# Substitutions in a nanobody designed against an actinomycete ABM domain

The target is an ABM domain-containing protein from Actinomycetes.

Target sequence: MSFVVVARYRVRPGATDQVLALLDEMAAASRKEPGNRRYRVHQGVEDPRTVVLYEEYDSEADFTAHCASDHFRRLVLEGVVPLLESRDVVRLDPREEVTA

Starting nanobody, numbered sequentially along the chain: QVQLQESGGGLVQPGGSLRLSCAASGDTSGLYEMGWYRQSPGKQRELVATIDGDGKEYHVYSVKGRFTISRENAKNAWYLQMNSLKPEDTGVYYCHAFGYYRVASWGQGTQVTVSS

Backbone model:
């Protein structure tokens, strides 16, 4: 069973391109983590300063390891967070699909 | 939701010390990492120090050896001990949680002024 994280960033005026570049690098680094299944960056259609991340891990412990990584500190904590007005992070358990 | 309040700022001479506090209230479960940031007038907000859920500390080069981040579990509080303060340490200091599952935005911060 996977562990899902959705993060919504409200980027400061004028900082969106810089944040997206940092997140592209973050996505590449995150996909190399043994427990990361997916890391996708999305930009808002109506408001380009809205940036949404979809992240998927093998377990909650793998998300904890992701947050403790050197690339998270360098790219997110040092790079992205100072450029945000706000962030909203939701941790999610996927619902089981009802399919044929 | 977690509410964070910064305190402990003030006016101090070069070489002096201050201890900043970040008090958390509300739902503090799941906090993985807490960071102190600062913003000098006319400059971008910058990371100063972090502490993770295991207590592992990181300090940026400009404050390494002078500042110490710590956590007091019994009080749901984090601290930044600032020693050997320099004029370039002047700014508004903010705490910010990263393992938090709710909206996190910047608060008012606490002013630190280092001048003779």
């Amino acid at each position: 069973m996977s562990f899902v994280v959705v993060a919504r960033y409200r980027v400061r005026p004028g900082a969106t391109d810089q944040v997206l570049a940092l997140l592209d690098e973050m996505a590449a680094a995150s996909r190399k983590e043994p427990g990361n299944r997916r890391y996708r960056v999305h930009q808002g259609v109506e408001d380009p300063r809205t940036v949404v991340l979809y992240e998927e891990y093998d377990s909650e412990a793998d998300f904890t390891a992701h947050c403790a990584s050197d690339h998270f500190r360098r790219l997110v904590l040092e790079g992205v967070v100072p450029l945000l007005e706000s962030r909203d992070v939701v941790r999610l358990d996927p619902r089981e699909e009802v399919t044929a | 939701q977690v509410q964070l309040q910064e305190s402990g700022g003030g006016l101090v001479q070069p070489g002096g010390s201050l201890r900043l506090s970040c008090a958390a209230s509300g739902d503090t479960s799941g906090l993985y990492e807490m960071g102190w940031y600062r913003q000098s007038p006319g400059k971008q907000r910058e990371l100063v120090a972090t502490i993770d859920g295991d207590g592992k500390e990181y300090h940026v080069y400009s404050v390494k050896g002078r500042f110490t981040i710590s956590r007091e579990n019994a009080k749901n509080a984090w601290y930044l001990q600032m020693n050997s303060l320099k004029p370039e340490d002047t700014g508004v200091y903010y705490c910010h949680a990263f393992g938090y599952y709710r909206v996190a935005s910047w608060g008012q911060g606490t002013q630190v002024t280092v001048s003779s």

All structures and effects on binding described here are a model's predictions, presumably reasonable, and none has been measured.

1. The first variant carries E33->I in CDR1, where the glutamate only grazes target L77. The substitution is predicted to be severely damaging. The variant cannot be placed reliably on the target, and the slight original contact does not explain so large an effect. The starting design remains the parent.

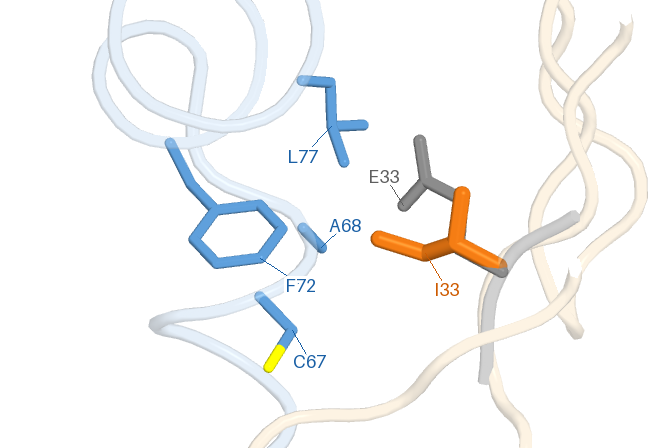
E33->I, overlaid on the parent's pose near target C67, A68, F72 and L77, with the old side chain gray, the new one orange and target residues blue. The close-ups each come from a single predicted structure, whose polar contacts are dashed; some don't hold up in repeat predictions, and the text doesn't count them.

2. In T50->P + Y101->F, the CDR2 threonine lies at the edge of target L77, and the CDR3 tyrosine brushes the target strand from D88 to R91. The pair is computed to be unfavorable and is dropped. F101 rests against target V90, but P50 makes no consistent contact and binder Y58 loses its hydrogen bond to target E78. Proline may distort the strand supporting CDR2, although the two substitutions cannot be separated.

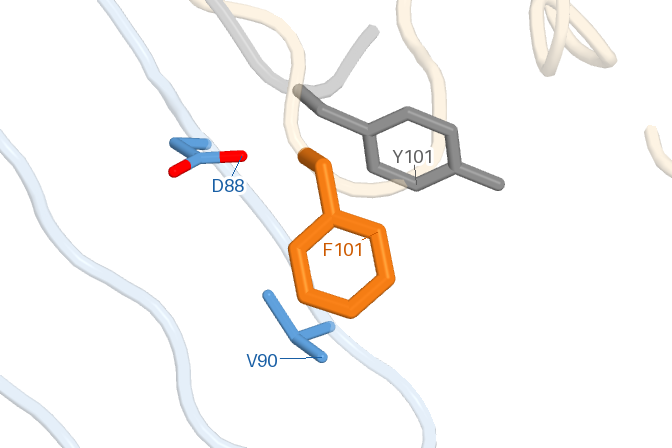
Y101->F beside target D88 and V90, with the parent overlaid on the new pose.

3. V103->P replaces a CDR3 valine that leans on target D88. It is predicted to improve binding, and the variant becomes the parent. The proline itself only skims target R87 and D88, but the backbone of binder R102 gains a hydrogen bond to target D88, and binder V60 meets target E78. Proline restricts backbone rotation, so it probably holds CDR3 in a shape suited to the target strand.

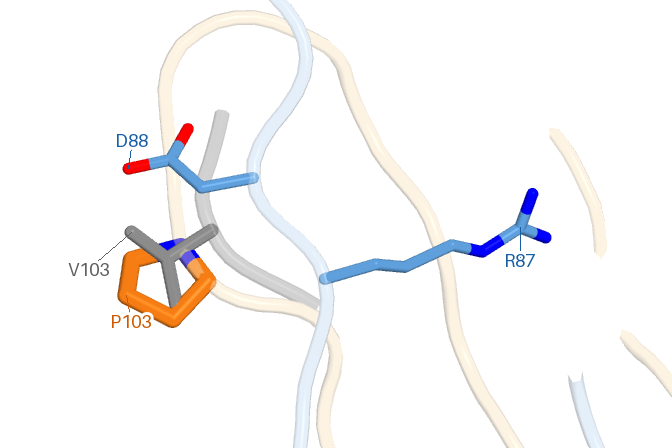
V103->P beside target R87 and D88.

4. Y100->E removes a CDR3 ring that lies against target F63, V89 and R91. The change is computed to be strongly unfavorable and is not kept. Glutamate forms a salt bridge with target R91 but leaves the two hydrophobic residues, and binder Y101 and R102 lose their backbone hydrogen bonds to the strand. An ion pair apparently cannot replace a ring that anchors the loop.

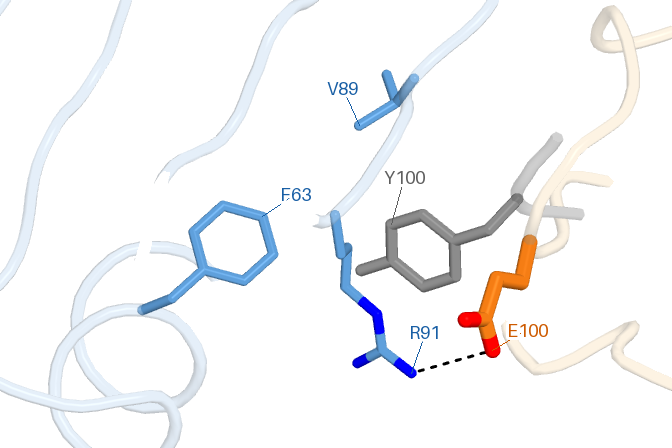
Y100->E with target F63, V89 and R91.

5. Y101->N alters a tyrosine that now pairs with target V89 backbone to backbone, covers V90 and hydrogen-bonds to the backbone of R91. The substitution is predicted to be tolerated, with no clear gain, so the parent stands. Asparagine keeps only the bond to V89, while binder R45 gains one to the backbone of target P82. The main chain seems to matter more here than the ring.

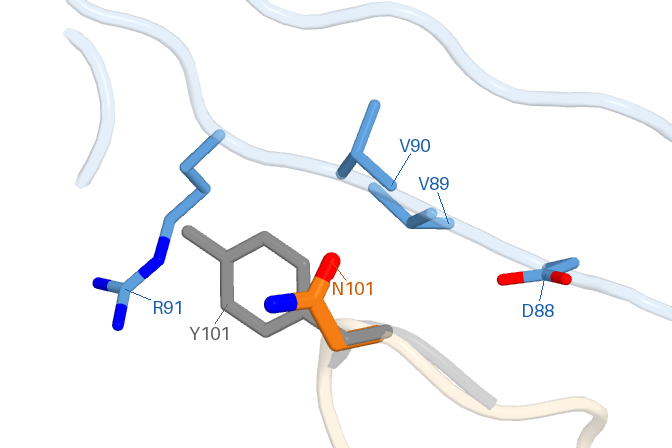
Y101->N along target D88 to R91.

6. Y101->I + R102->P changes the same tyrosine and its neighbor, whose backbone bonds to target D88. Together they are predicted to impair binding severely and are discarded. No dependable complex emerges. Proline has no amide hydrogen to donate and could break the bonding along the strand, though isoleucine may also contribute.

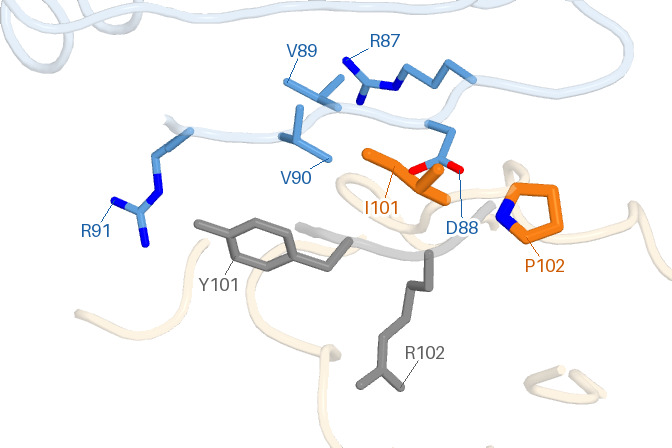
Y101->I + R102->P, overlaid on the parent's pose along target R87 to R91.

7. E33->K + Y100->W replaces a glutamate that, in this parent, forms a salt bridge with target R87, and the tyrosine covering target F63, V89 and R91. The combination is predicted to be highly damaging and is set aside. Its position on the target is uncertain. Lysine could be repelled by R87, and tryptophan may fit the tyrosine's site poorly.

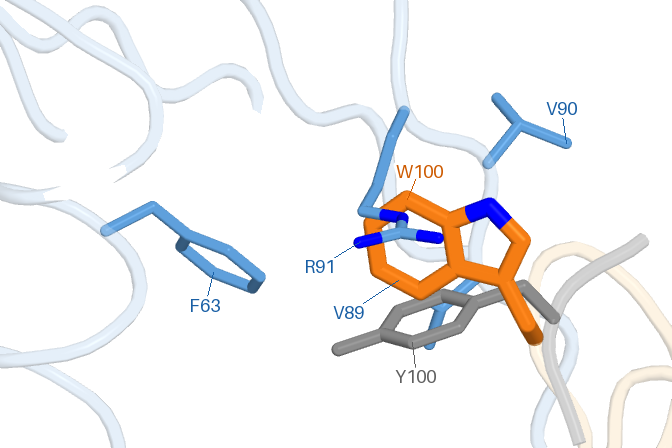
Y100->W, overlaid on the parent's pose near target F63, V89, V90 and R91.

8. F98->N + Y100->R exchanges two CDR3 rings, the first lying on target R87 and V89 and the second on target F63, V89 and R91. This variant is computed to be very unfavorable, and the parent is retained. The model finds no convincing arrangement, plausibly because V89 loses its aromatic cover and a positive charge arrives beside R91.

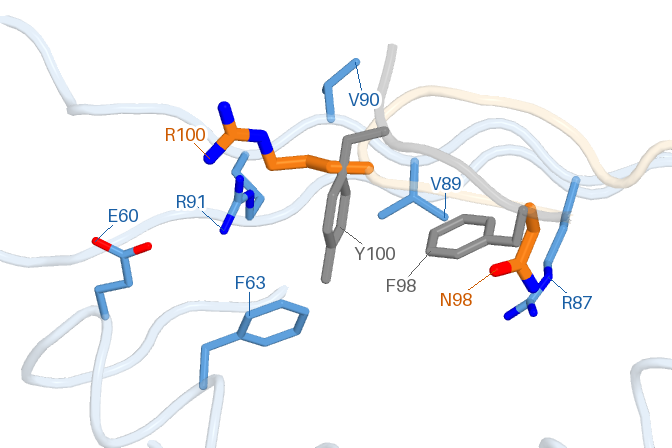
F98->N + Y100->R, overlaid on the parent's pose near target F63, R87, V89 and R91.

9. T50->A + Y100->W trims the threonine bordering target L77 and enlarges the ring on target F63, V89 and R91. The pair is predicted to impair binding and is not adopted. Both new residues keep their predecessors' partners, so the contacts do not explain the decline. Because tryptophan can occupy this site, E33->K looks the likelier cause of the larger loss in variant 7.

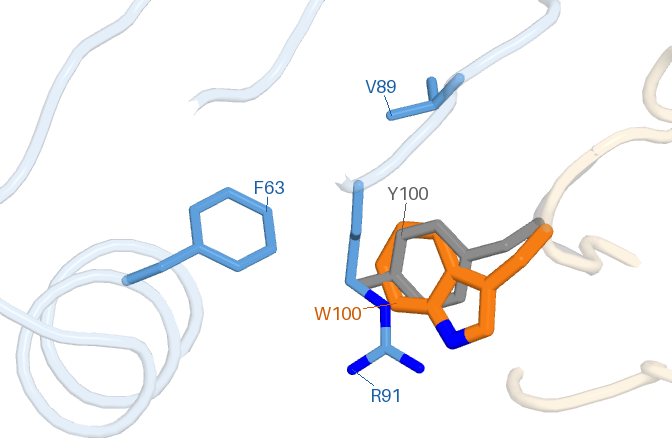
Y100->W against target F63, V89 and R91.

10. E57->T + Y101->G changes a CDR2 glutamate with no regular target contact and the tyrosine running along target V89 to R91. The combination is predicted to be advantageous, and both substitutions pass into the new parent. T57 likewise has no steady partner, while G101 preserves the backbone bond to target V89. Binder R45 gains a bond to the backbone of target P82, and the salt bridge between binder E33 and target R87 disappears. Glycine may ease the turn of the loop, but neither substitution can be credited alone.

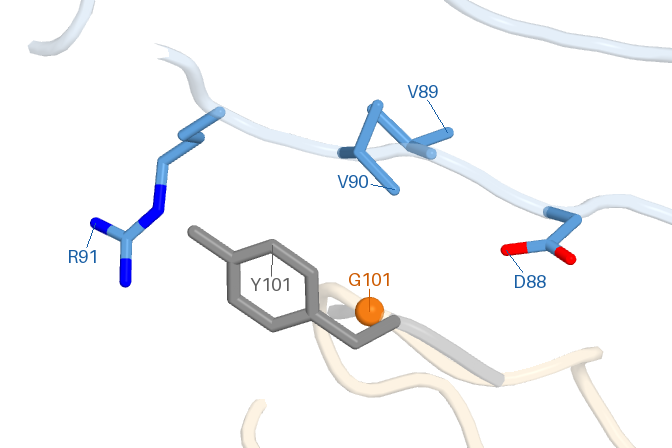
Y101->G along target D88 to R91.

11. In E33->F + P103->K, the glutamate lightly touches target L77 and R87, and the proline sits against target D88. The pair is predicted to be severely damaging and goes no further. The binder has no well-defined placement. Losing proline's constraint or adding bulk at position 33 could each be responsible.

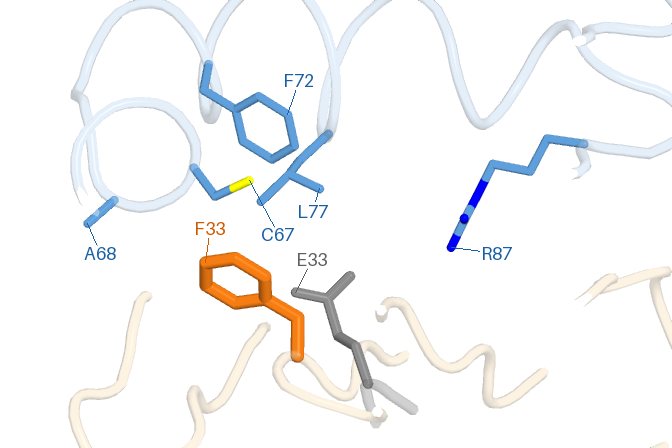
E33->F near target C67, A68, F72, L77 and R87.

12. A104->D replaces a CDR3 alanine that rests on target R87 and pairs with its backbone. The substitution is computed to be favorable and is carried forward. Aspartate keeps both interactions, adds a hydrogen bond to the R87 backbone and reaches target S86. A short polar side chain seems to suit this strand edge, and its charge may complement the arginine, although no salt bridge is modelled.

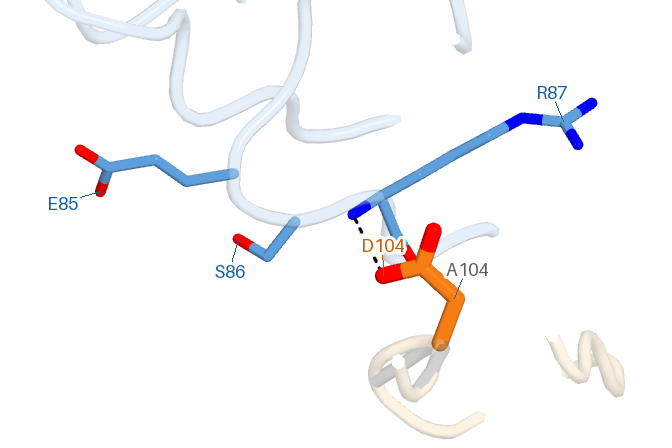
A104->D beside target E85, S86 and R87.

13. E33->W + Y100->D substitutes the glutamate at the margin of target L77 and the tyrosine on target F63, V89 and R91. The result is computed to be strongly unfavorable, leaving the parent in place. The binder shifts: W33 meets target T64 and C67, D100 retains only R91, and binder F98 moves from target V89 to F72 and L77. Framework Q44 and R45 also lose hydrogen bonds to the target. The new helix contacts appear to be poor compensation for the weakened hold on the strand.

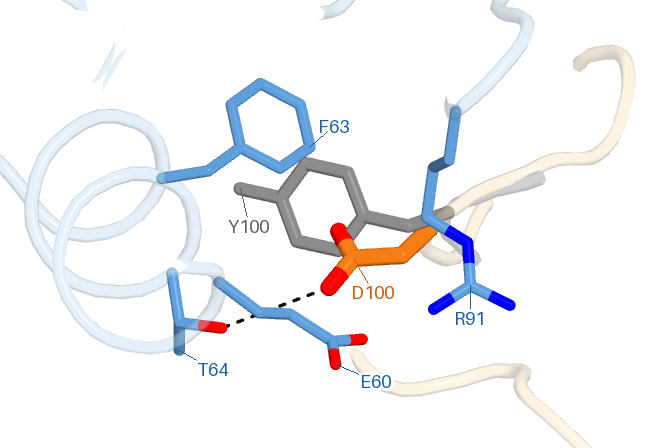
Y100->D near target E60, F63, T64 and R91, with the parent overlaid on the new pose.

14. F98->Q + G101->F removes the ring on target R87 and V89 and adds one where glycine pairs with the V89 backbone. This is predicted to impair binding greatly and is not retained. Q98 bonds to the backbone of target R87 but abandons V89, while F101 keeps the pairing and touches target V90. Binder Q44 loses target Q18 and L83. A ring at 101 seemingly cannot stand in for one at 98.

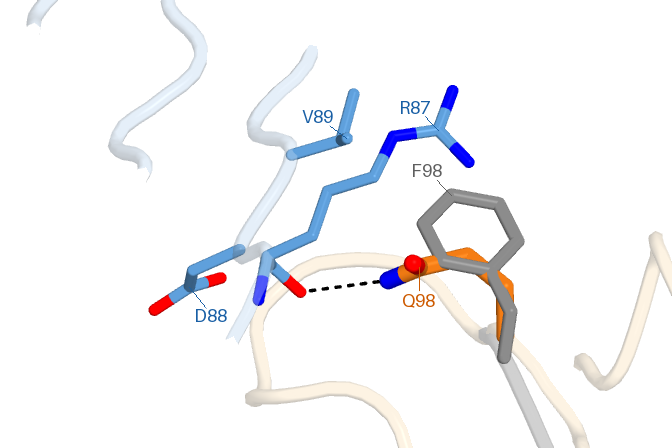
F98->Q with target R87, D88 and V89.

15. F98->S changes only the phenylalanine on target R87 and V89. It is predicted to be highly damaging, and the parent is unchanged. No reliable binding mode remains. Serine is presumably too small and polar to cover the valine and the arginine's aliphatic stem, which suggests that losing this ring also contributed in variants 8 and 14.

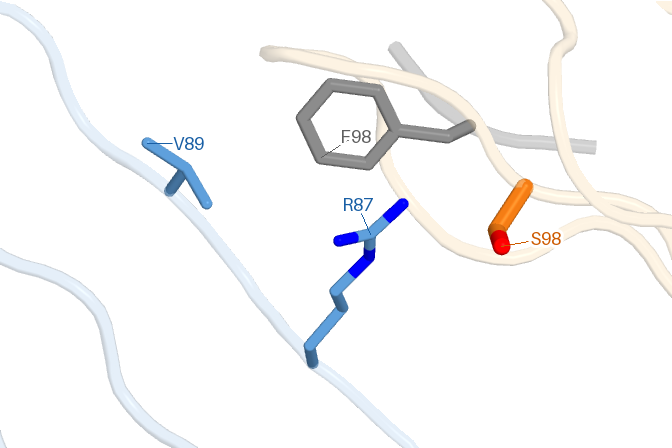
F98->S beside target R87 and V89.

16. F98->E + P103->K replaces that phenylalanine and the proline against target D88. The pair is computed to be very unfavorable and is rejected. Although the new charges could in principle match target R87 and D88, the model cannot settle on a complex. Nonpolar packing and loop shape probably count for more than charge pairing here.

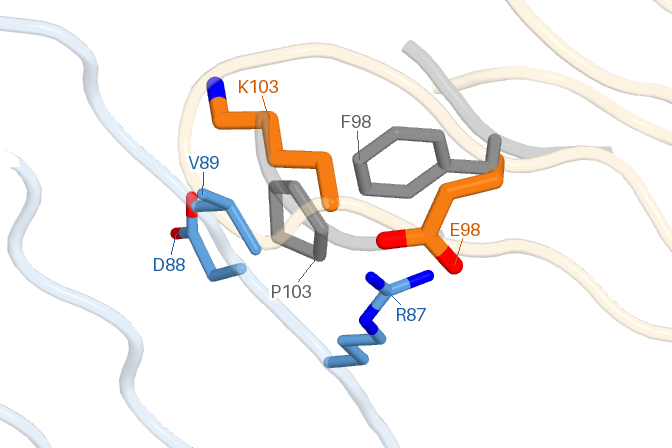
F98->E + P103->K, overlaid on the parent's pose near target R87, D88 and V89.

17. G101->R adds a long, charged side chain at the residue paired with the backbone of target V89. The substitution is predicted to impair binding severely and is dropped. That pairing is lost, and arginine only brushes target D88 and V89. Binder Q44 also loses target Q18 and L83, and binder R45 its bond to target L84. Since tyrosine and asparagine both kept the pairing, size alone is an unlikely cause, and positive charge near the strand's arginines may contribute.

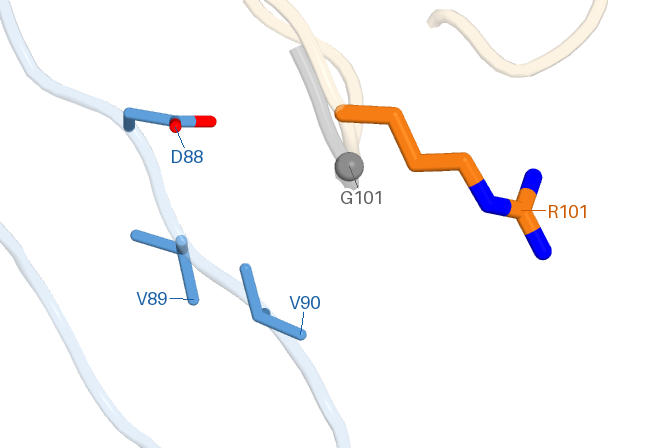
G101->R beside target D88, V89 and V90.

18. Y100->Q puts a neutral amide in place of the ring on target F63, V89 and R91. It is predicted to be strongly damaging and is not kept. Glutamine contacts only R91, and binder Q44 and R45 lose the same contacts as in variant 17, although binder D104 gains a salt bridge with target R87. The resemblance to Y100->E implies that the main cost is the uncovering of F63 and V89, whatever the charge.

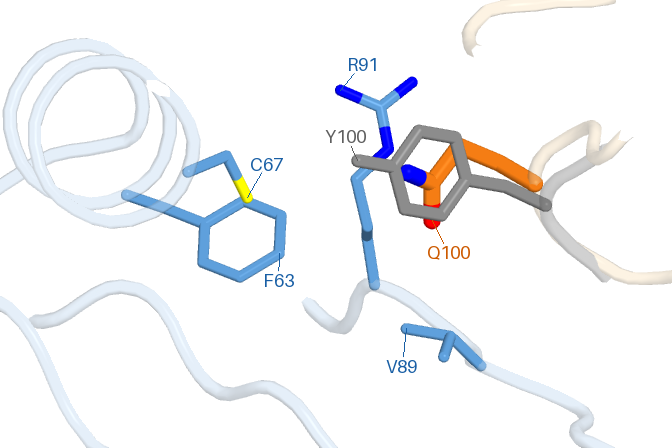
Y100->Q near target F63, C67, V89 and R91.

The best design is variant 12, which carries E57->T + Y101->G + V103->P + A104->D. It is predicted to bind far better than the starting design, with a confidently modelled interface.

Final sequence: QVQLQESGGGLVQPGGSLRLSCAASGDTSGLYEMGWYRQSPGKQRELVATIDGDGKTYHVYSVKGRFTISRENAKNAWYLQMNSLKPEDTGVYYCHAFGYGRPDSWGQGTQVTVSS

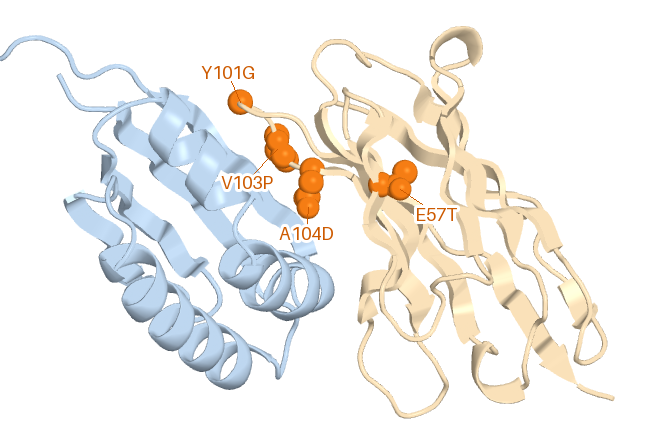
The final complex, with the target pale blue, the binder pale orange and the side chains that differ from the start as orange spheres.

The predictions favor a binder whose CDR3 lies along the target strand from S86 to R91, anchored by aromatic side chains: F98 on target R87 and V89, and Y100 on target F63, V89 and R91. Binder residues 101, 102 and 104 supply backbone hydrogen bonds to the strand. The preferred loop has proline at 103 for shape, aspartate at 104 for an extra hydrogen bond, and an uncharged residue at 101, where glycine suffices.

On the target's helical surface, binder Y37, L47 and W106 provide hydrophobic cover for target L77, V81 and P82, while binder Q44, R45 and Y58 hydrogen-bond to target Q18, the backbone of P82 and L84, and E78, respectively. These binder positions were not varied, so their importance is inferred from the modelled contacts alone.

The predictions disfavor polar or charged replacements for the rings at 98 and 100, even when a salt bridge results, as well as arginine at 101. Binder E33 is best left alone despite its sparse contacts. Substitutions at 50, proline at 102 and lysine at 103 also warrant caution, though each appears only alongside another change.